Biochemist: The target is a heavy-metal-associated domain-containing protein from Flavobacteriaceae: MKATAKIEKLNSDKCKRVIVRNLSRILEIKILEVDPKSNTLSFVYKSVKALNKVKRELRRIGFPIEKSFIKENTPEVSF

The starting nanobody, numbered sequentially: QWQLVESGGGLVQAGGSLRLSCTASGFTISNKLMAWYRQTAGNEREWVAFITRWGLKVYAKSVKGRFTISRDNAKNTVYLQMNSLKPEDTAVYYCATDLGDYDDTEDFWYWGQGTPVTVSS

Co-folded model of the target and the binder:
């Protein structure tokens, strides 16, 4: 499954650094894009548990998700 | 036991290029976020670049467009291609990986010994 999340506070390369570093500890996901220009984080995940880890971690580091869009027909992704 | 060994540093003229390598032993880098940091005397280590296990690259503003991080998991090695070098890039360059777990609140970086880079004139 692919999630595209709008994160209003994701507005600089410094924010991108913090997000990439902390989410890279979550082995059950793959980060596809972190774009400060559109305030957008895109990633793939295999389970609701992995999605919840992303949501919890983003809240913890001060980048809560405002809106999310999920696409279930994601191409094969190697984790 | 884990090791990170940097190489490729040296003396170079401004505008020149260097390629740094960092080879890991005792662990595989394939599931690790890998990083380059640099340090000048009397200062804290400064972040330069990250590369995720999937190849997503993130750069500090001061090096974006001039430096390229890459990885070769088969060789257990991370690279930093440094182009258009400036005297301000003079530092000891360190390879690092994040040892922290998902829930850790502290940074647990594992560091190499560093490779010195001097950019003159």
């Amino acid at each position: 499954m692919k999630a595209t999340a709008k994160i209003e506070k994701l507005n600089s390369d410094k924010c991108k650094r913090v997000i990439v570093r902390n989410l890279s500890r979550i082995l059950e996901i793959k980060i596809l894009e972190v774009d400060p220009k559109s305030n957008t984080l895109s990633f793939v995940y295999k389970s609701v548990k992995a999605l919840n880890k992303v949501k919890r971690e983003l809240r913890r580091i001060g980048f809560p998700i405002e809106k999310s869009f999920i696409k279930e027909n994601t191409p094969e992704v190697s984790f | 036991q884990w090791q990170l060994v940097e190489s490729g540093g040296g003396l170079v003229q401004a505008g020149g290029s260097l390629r740094l390598s960092c080879t890991a032993s005792g662990f595989t880098i394939s599931n690790k976020l890998m990083a380059w940091y640099r340090q000048t005397a009397g200062n804290e280590r400064e972040w330069v670049a990250f590369i995720t296990r999937w190849g997503l690259k993130v750069y500090a503003k001061s090096v974006k467009g001039r430096f390229t991080i890459s990885r070769d998991n088969a060789k257990n090695t991370v690279y930093l291609q440094m182009n258009s070098l400036k005297p301000e890039d003079t530092a000891v360059y360190y390879c690092a990986t994040d040892l922290g777990d998902y829930d850790d609140t502290e940074d647990f970086w594992y560091w190499g010994q560093g490779t010195p880079v001097t950019v003159s004139s």

Structural biologist: All structures and binding changes here are computed, not measured.

Biochemist: What does V58R do?

Structural biologist: Val58 in the binder's CDR2 rests against target Lys16 and Val20. Arginine is expected to hurt badly. No reliable pose emerges, perhaps because a long cation clashes with this basic helix.

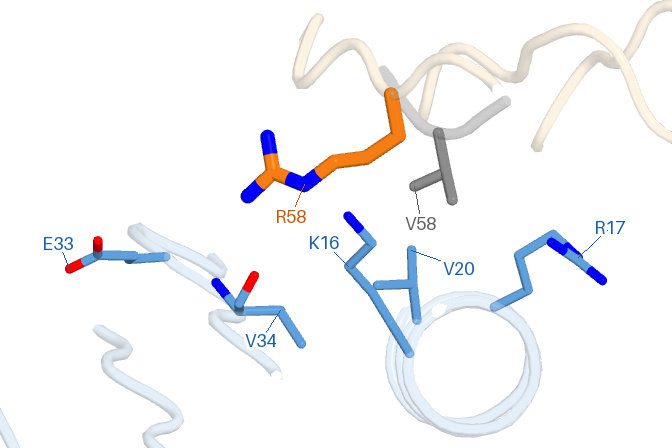
V58R near target Lys16, Arg17 and Val20, with the old side chain gray, the new orange and target residues blue. Here and below, any dashes link polar atoms that lie close in one sampled model; only those that persist from model to model count as bonds in the text.

Biochemist: And F50W?

Structural biologist: Phe50, also in CDR2, lies against target Arg17 and Arg21. This mutation is expected to hurt greatly. The binder's placement becomes uncertain; the indole may be too large here.

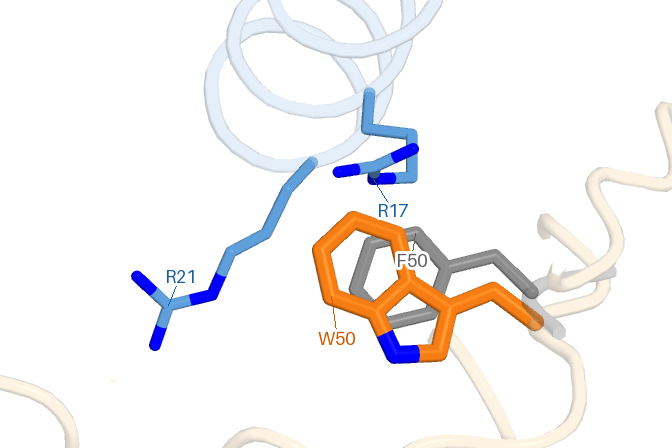
F50W beside target Arg17 and Arg21.

Biochemist: What about F50R+G100I?

Structural biologist: Phe50 meets those same arginines, while CDR3's Gly100 grazes target Arg25. Together the mutations are expected to hurt severely. There is no dependable pose. Charge repulsion at 50 is plausible, but either change could be responsible.

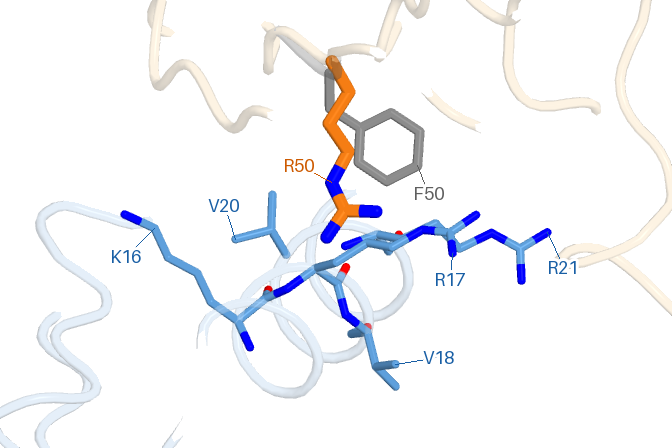
F50R overlaid on the earlier design's pose, near target Arg17, Val20 and Arg21.

Biochemist: How does F50L+F108A fare?

Structural biologist: This replaces the ring on target Arg17 and Arg21, along with CDR3's Phe108, which has no stable contact. The pair is expected to help and becomes the baseline. Leu50 keeps only Arg17, and Ala108 brushes Arg21. Binder Leu33 leaves target Ser24 and, with Asp98, settles against Arg21. Smaller side chains may allow closer seating, though neither mutation is isolated.

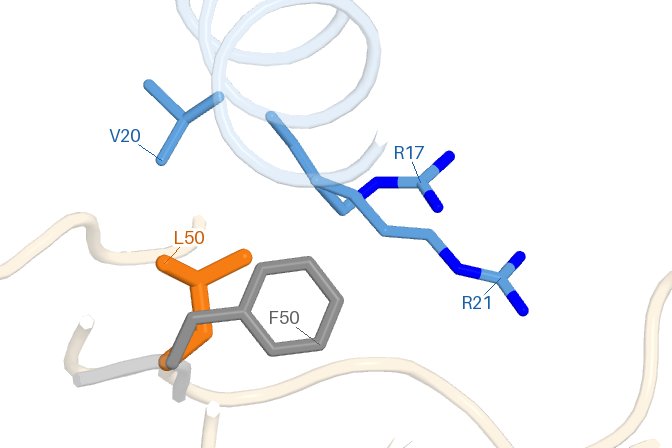
F50L with target Arg17, Val20 and Arg21.

Biochemist: What happens with V58Q+D98I?

Structural biologist: Val58 touches target Lys16 and Val20, and CDR3's Asp98 forms salt bridges with target Arg21 and Arg25. Replacing both is expected to hurt greatly. No convincing pose remains. Isoleucine cannot pair with arginine, and glutamine may suit Val20 poorly.

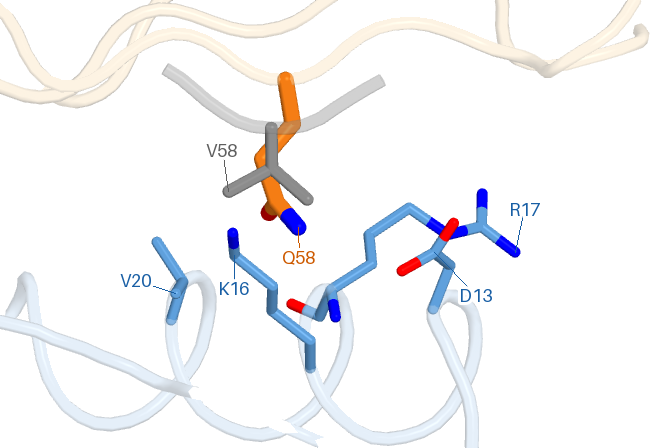
V58Q near target Lys16, Arg17 and Val20.

Biochemist: And W109D?

Structural biologist: Trp109 in CDR3 leans on target Arg21. Aspartate is expected to hurt. It finds no lasting partner, and binder Asp107 loses its salt bridge to Arg21. The ring probably holds that arginine in place better than an extra acid can.

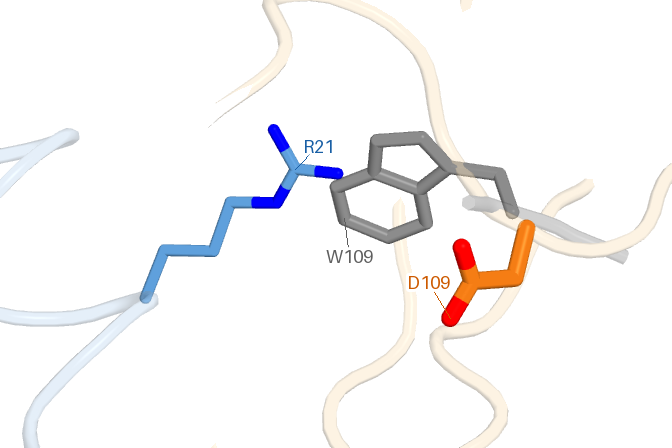
W109D beside target Arg21.

Biochemist: What does T105D change?

Structural biologist: Thr105 in CDR3 has no persistent target contact. The mutation is expected to help, so it joins the baseline. Asp105 forms a salt bridge with target Arg60, binder Glu106 gains a backbone hydrogen bond to target Arg25, and Leu33 regains target Ser24. An idle position seems to acquire useful charge complementarity.

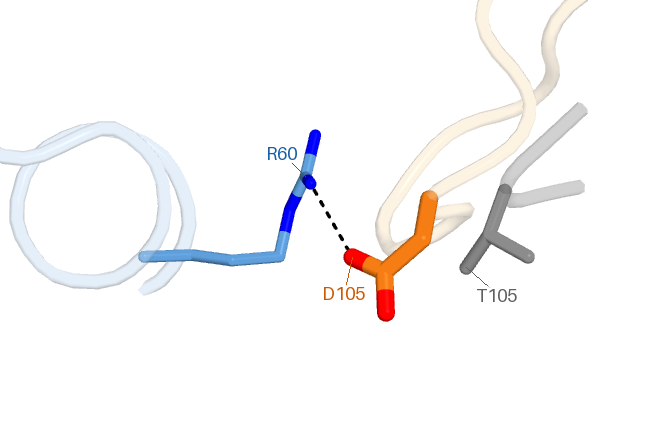
T105D beside target Arg60.

Biochemist: How about D101W?

Structural biologist: Asp101 only skims target Arg25. Tryptophan is expected to hurt. It makes no sustained contact, and neighbouring Tyr102 loses target Ile26, Lys53 and Glu57, suggesting that position 101 influences the shape of CDR3.

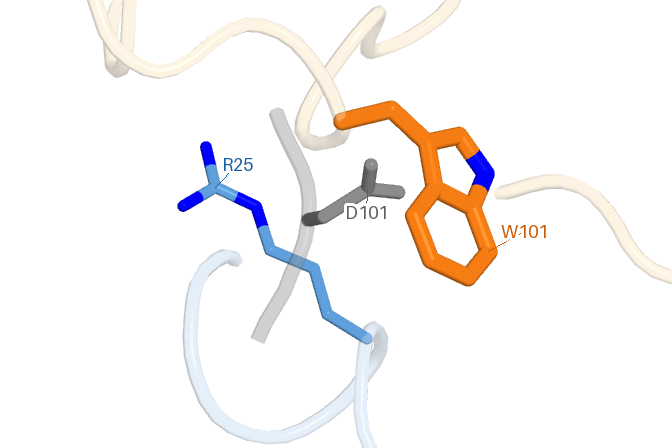
D101W near target Arg25.

Biochemist: And L33Y?

Structural biologist: Leu33 in CDR1 sits against target Arg21 and Ser24. Here tyrosine is expected to hurt badly. The complex cannot be modelled confidently, possibly because the ring crowds the target helix.

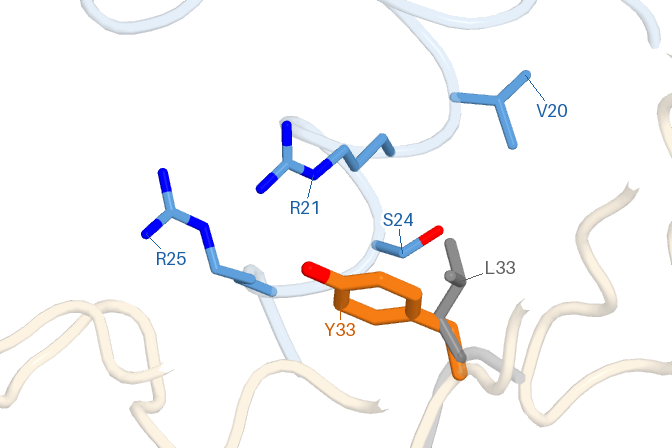
L33Y among target Val20, Arg21, Ser24 and Arg25.

Biochemist: What comes of the round with L56V+D107R?

Structural biologist: CDR2's Leu56 touches target Val20 and Ile31, while Asp107 pairs with target Arg21. The combination is expected to hurt severely. Val56 retains only Ile31. Arg107 hydrogen-bonds to target Asn22 and the Arg21 backbone, but puts positive charge near target Arg21, Arg25 and Arg60. Binder Asp98 and Asp105 lose their bridges to Arg25 and Arg60, respectively. Repulsion probably contributes, although the shorter valine may too.

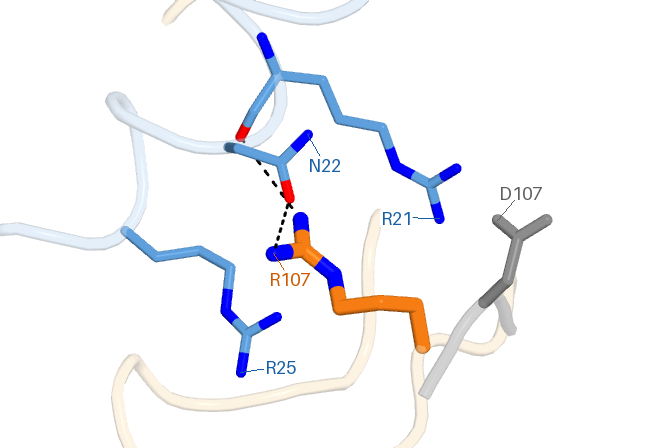
D107R with target Arg21, Asn22 and Arg25.

Biochemist: What about L33E+R53W+W54F?

Structural biologist: Leu33 meets target Arg21 and Ser24. In CDR2, Arg53 hydrogen-bonds to the target backbone at Ser24, Ile26, Leu27 and Ile29, and Trp54 covers target Ile29, Lys30 and Ile31. This set is expected to hurt greatly. No trustworthy pose results. Losing arginine's hydrogen bonds is a likely cause, but cannot be separated from the other changes.

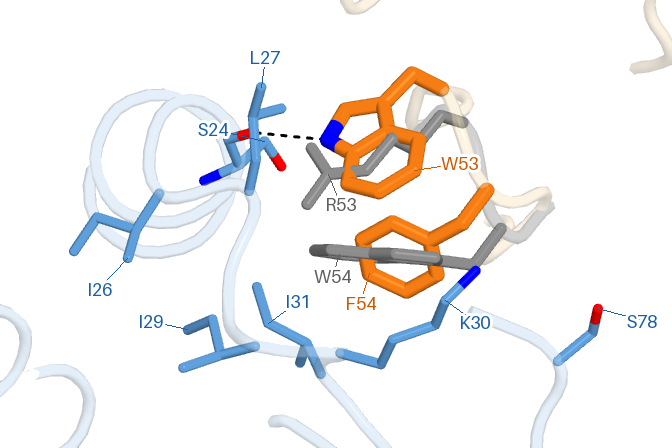
R53W+W54F near target Ser24, Leu27, Ile29, Lys30 and Ile31.

Biochemist: And W54D+V58L+D105E?

Structural biologist: Trp54 spans target Ile29 to Ile31, Val58 contacts target Lys16 and Val20, and Asp105 bridges to target Arg60. These are expected to help, and all enter the baseline. Asp54 keeps only Lys30, Leu58 adds target Arg17, and Glu105 scarcely reaches Arg60. Binder Asp107 gains a backbone hydrogen bond to target Arg21, while framework Lys64 loses its bridge to target Asp13. Leucine's reach or an acid near Lys30 might compensate, but these mixed contacts don't clearly explain the gain.

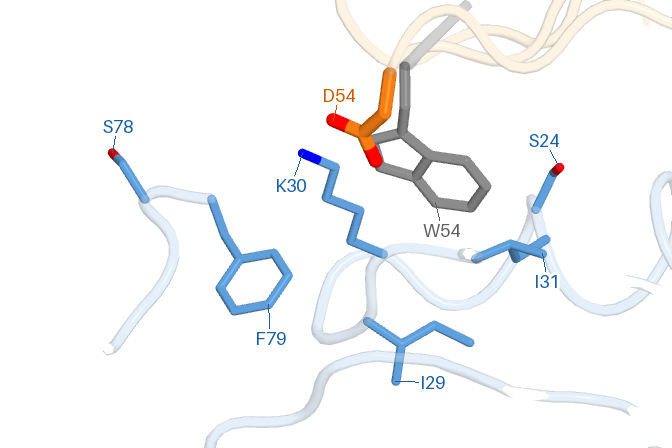
W54D beside target Ile29, Lys30 and Ile31.

Biochemist: What does L50Y do?

Structural biologist: Leu50 rests on target Arg17. Tyrosine is expected to help and is carried forward. It also rests on Arg17, while binder Leu58 loses that residue and Leu33 loses target Val20 and Ser24. The contacts offer no obvious explanation; perhaps a single ring suits arginine's flat end without tryptophan's bulk.

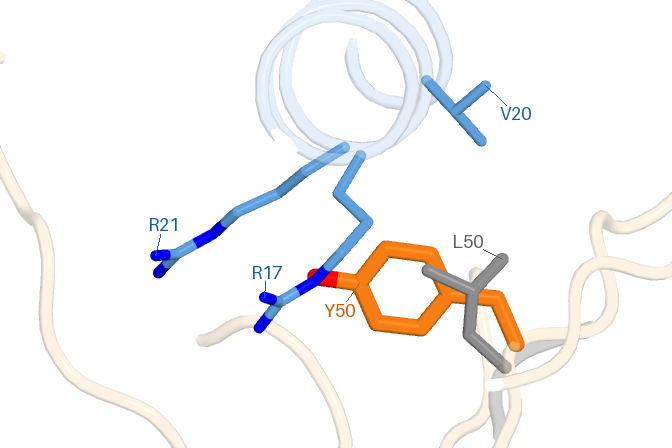
L50Y with target Arg17, Val20 and Arg21.

Biochemist: How does Y50W+R53F+W109Y fare?

Structural biologist: Tyr50 touches target Arg17, Arg53 grips the target backbone around Leu27, and Trp109 meets target Arg21. This round is expected to hurt badly. The pose is unresolved. Tryptophan at 50 is already unfavorable alone in the starting design, and phenylalanine cannot supply Arg53's hydrogen bonds, so several causes are plausible.

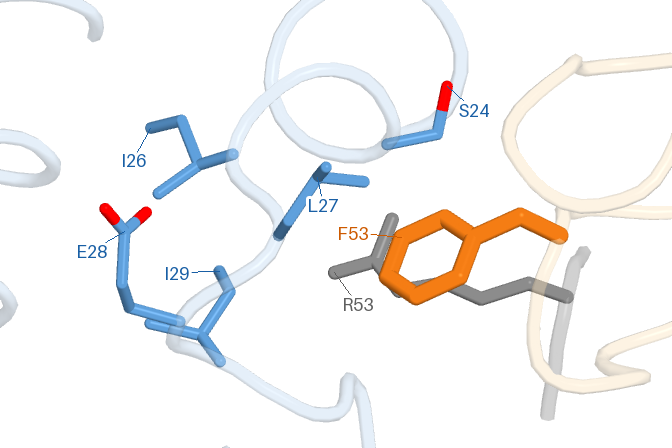
R53F near target Ser24, Ile26, Leu27 and Ile29.

Biochemist: And G100Q?

Structural biologist: Gly100 lightly touches target Arg25. Glutamine is expected to hurt. It gains no stable partner, and three binder residues lose theirs: Asn31 leaves target Leu27, Asp103 its bridge to target Arg56, and Glu106 its backbone bond to Arg25. Glycine may permit a loop shape that glutamine disturbs.

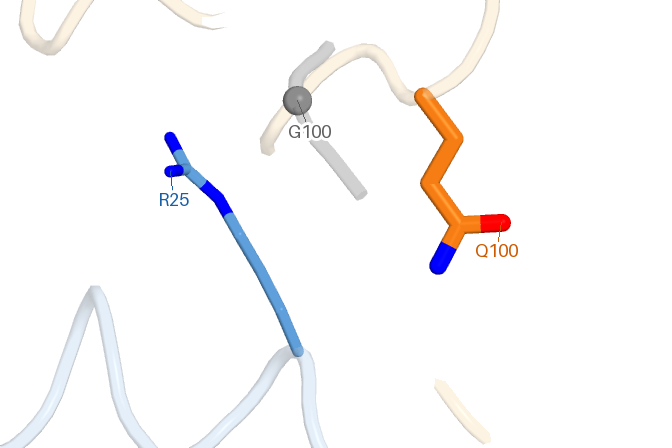
G100Q beside target Arg25.

Biochemist: What about A108Y?

Structural biologist: Ala108 hydrogen-bonds through its backbone to target Arg21. The mutation is expected to hurt greatly. Tyr108 holds no consistent contact. Binder Asp107 gains bridges to target Arg21 and Arg25, but Asp98 stops packing against Arg21, and Asp104 and Glu106 lose their bonds to Arg25. The bulk probably rearranges CDR3.

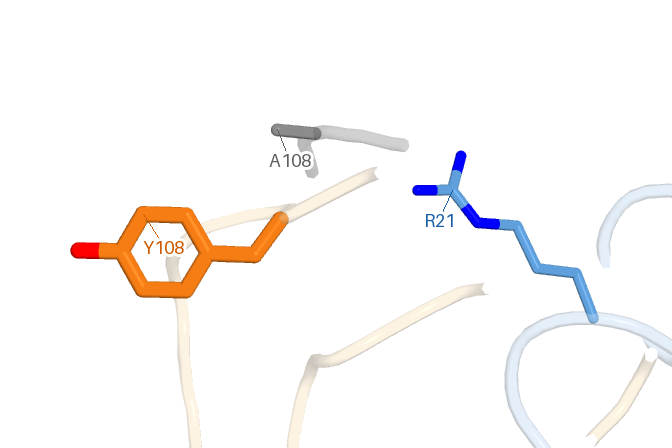
A108Y beside target Arg21.

Biochemist: And Y50P+D101S+Y102F?

Structural biologist: Tyr50 contacts target Arg17, Asp101 grazes target Arg25, and Tyr102 lies against target Arg25, Ile26 and Lys53. Together they are expected to hurt severely. Pro50 loses Arg17, Ser101 still grazes Arg25, and Phe102 adds target Arg56 and Glu57. Proline may disturb the binder's strand as well as removing the ring, though its effect isn't isolated.

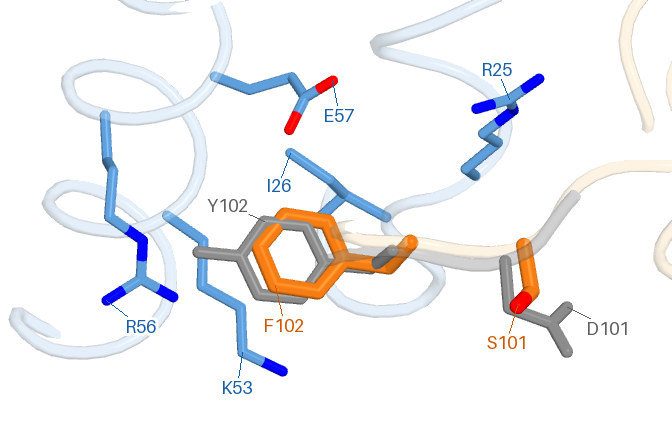
D101S+Y102F with target Arg25, Ile26, Lys53, Arg56 and Glu57.

Biochemist: Which design ranks highest?

Structural biologist: The one carrying F50Y+W54D+V58L+T105E+F108A, a combination expected to help greatly over the start, with a confidently modelled interface: QWQLVESGGGLVQAGGSLRLSCTASGFTISNKLMAWYRQTAGNEREWVAYITRDGLKLYAKSVKGRFTISRDNAKNTVYLQMNSLKPEDTAVYYCATDLGDYDDEEDAWYWGQGTPVTVSS

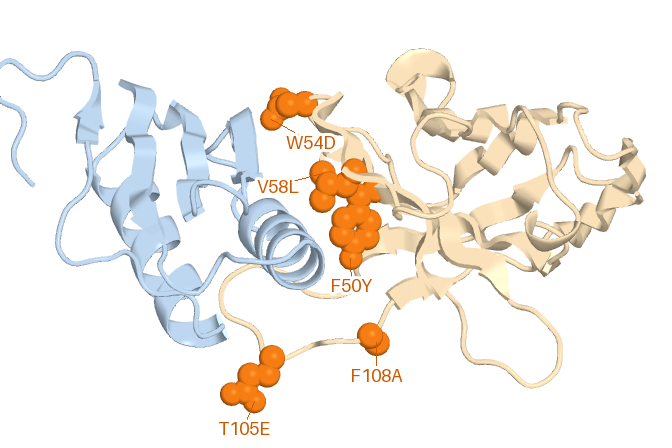
The final complex, with the target pale blue, the binder pale orange and side chains differing from the start as orange spheres.

Biochemist: So what does this target want from a binder?

Structural biologist: The predictions favor an acidic CDR3 facing the target's basic helices: Asp98 paired with target Arg21 and Arg25, Asp103 with Arg56, and Asp104 with Arg25. Those helices also call for packing, from binder Trp47 and Tyr50 on Arg17, Leu33 and Trp109 on Arg21, Leu58 on Lys16 and Val20, and Tyr102 on Arg25 and Lys53. Alongside, binder Arg53 donates hydrogen bonds to the target loop's backbone, and Leu56 covers target Ile31.

They also favor keeping binder positions 100 and 108 small. They disfavor added positive charge near the basic helices, tryptophan at 50 or 101, tyrosine at 33, and trading the ring at 109 for an acid. Preferences at 53, 54, 56, 98, 102 and 107 are less certain, because those positions change only in combination.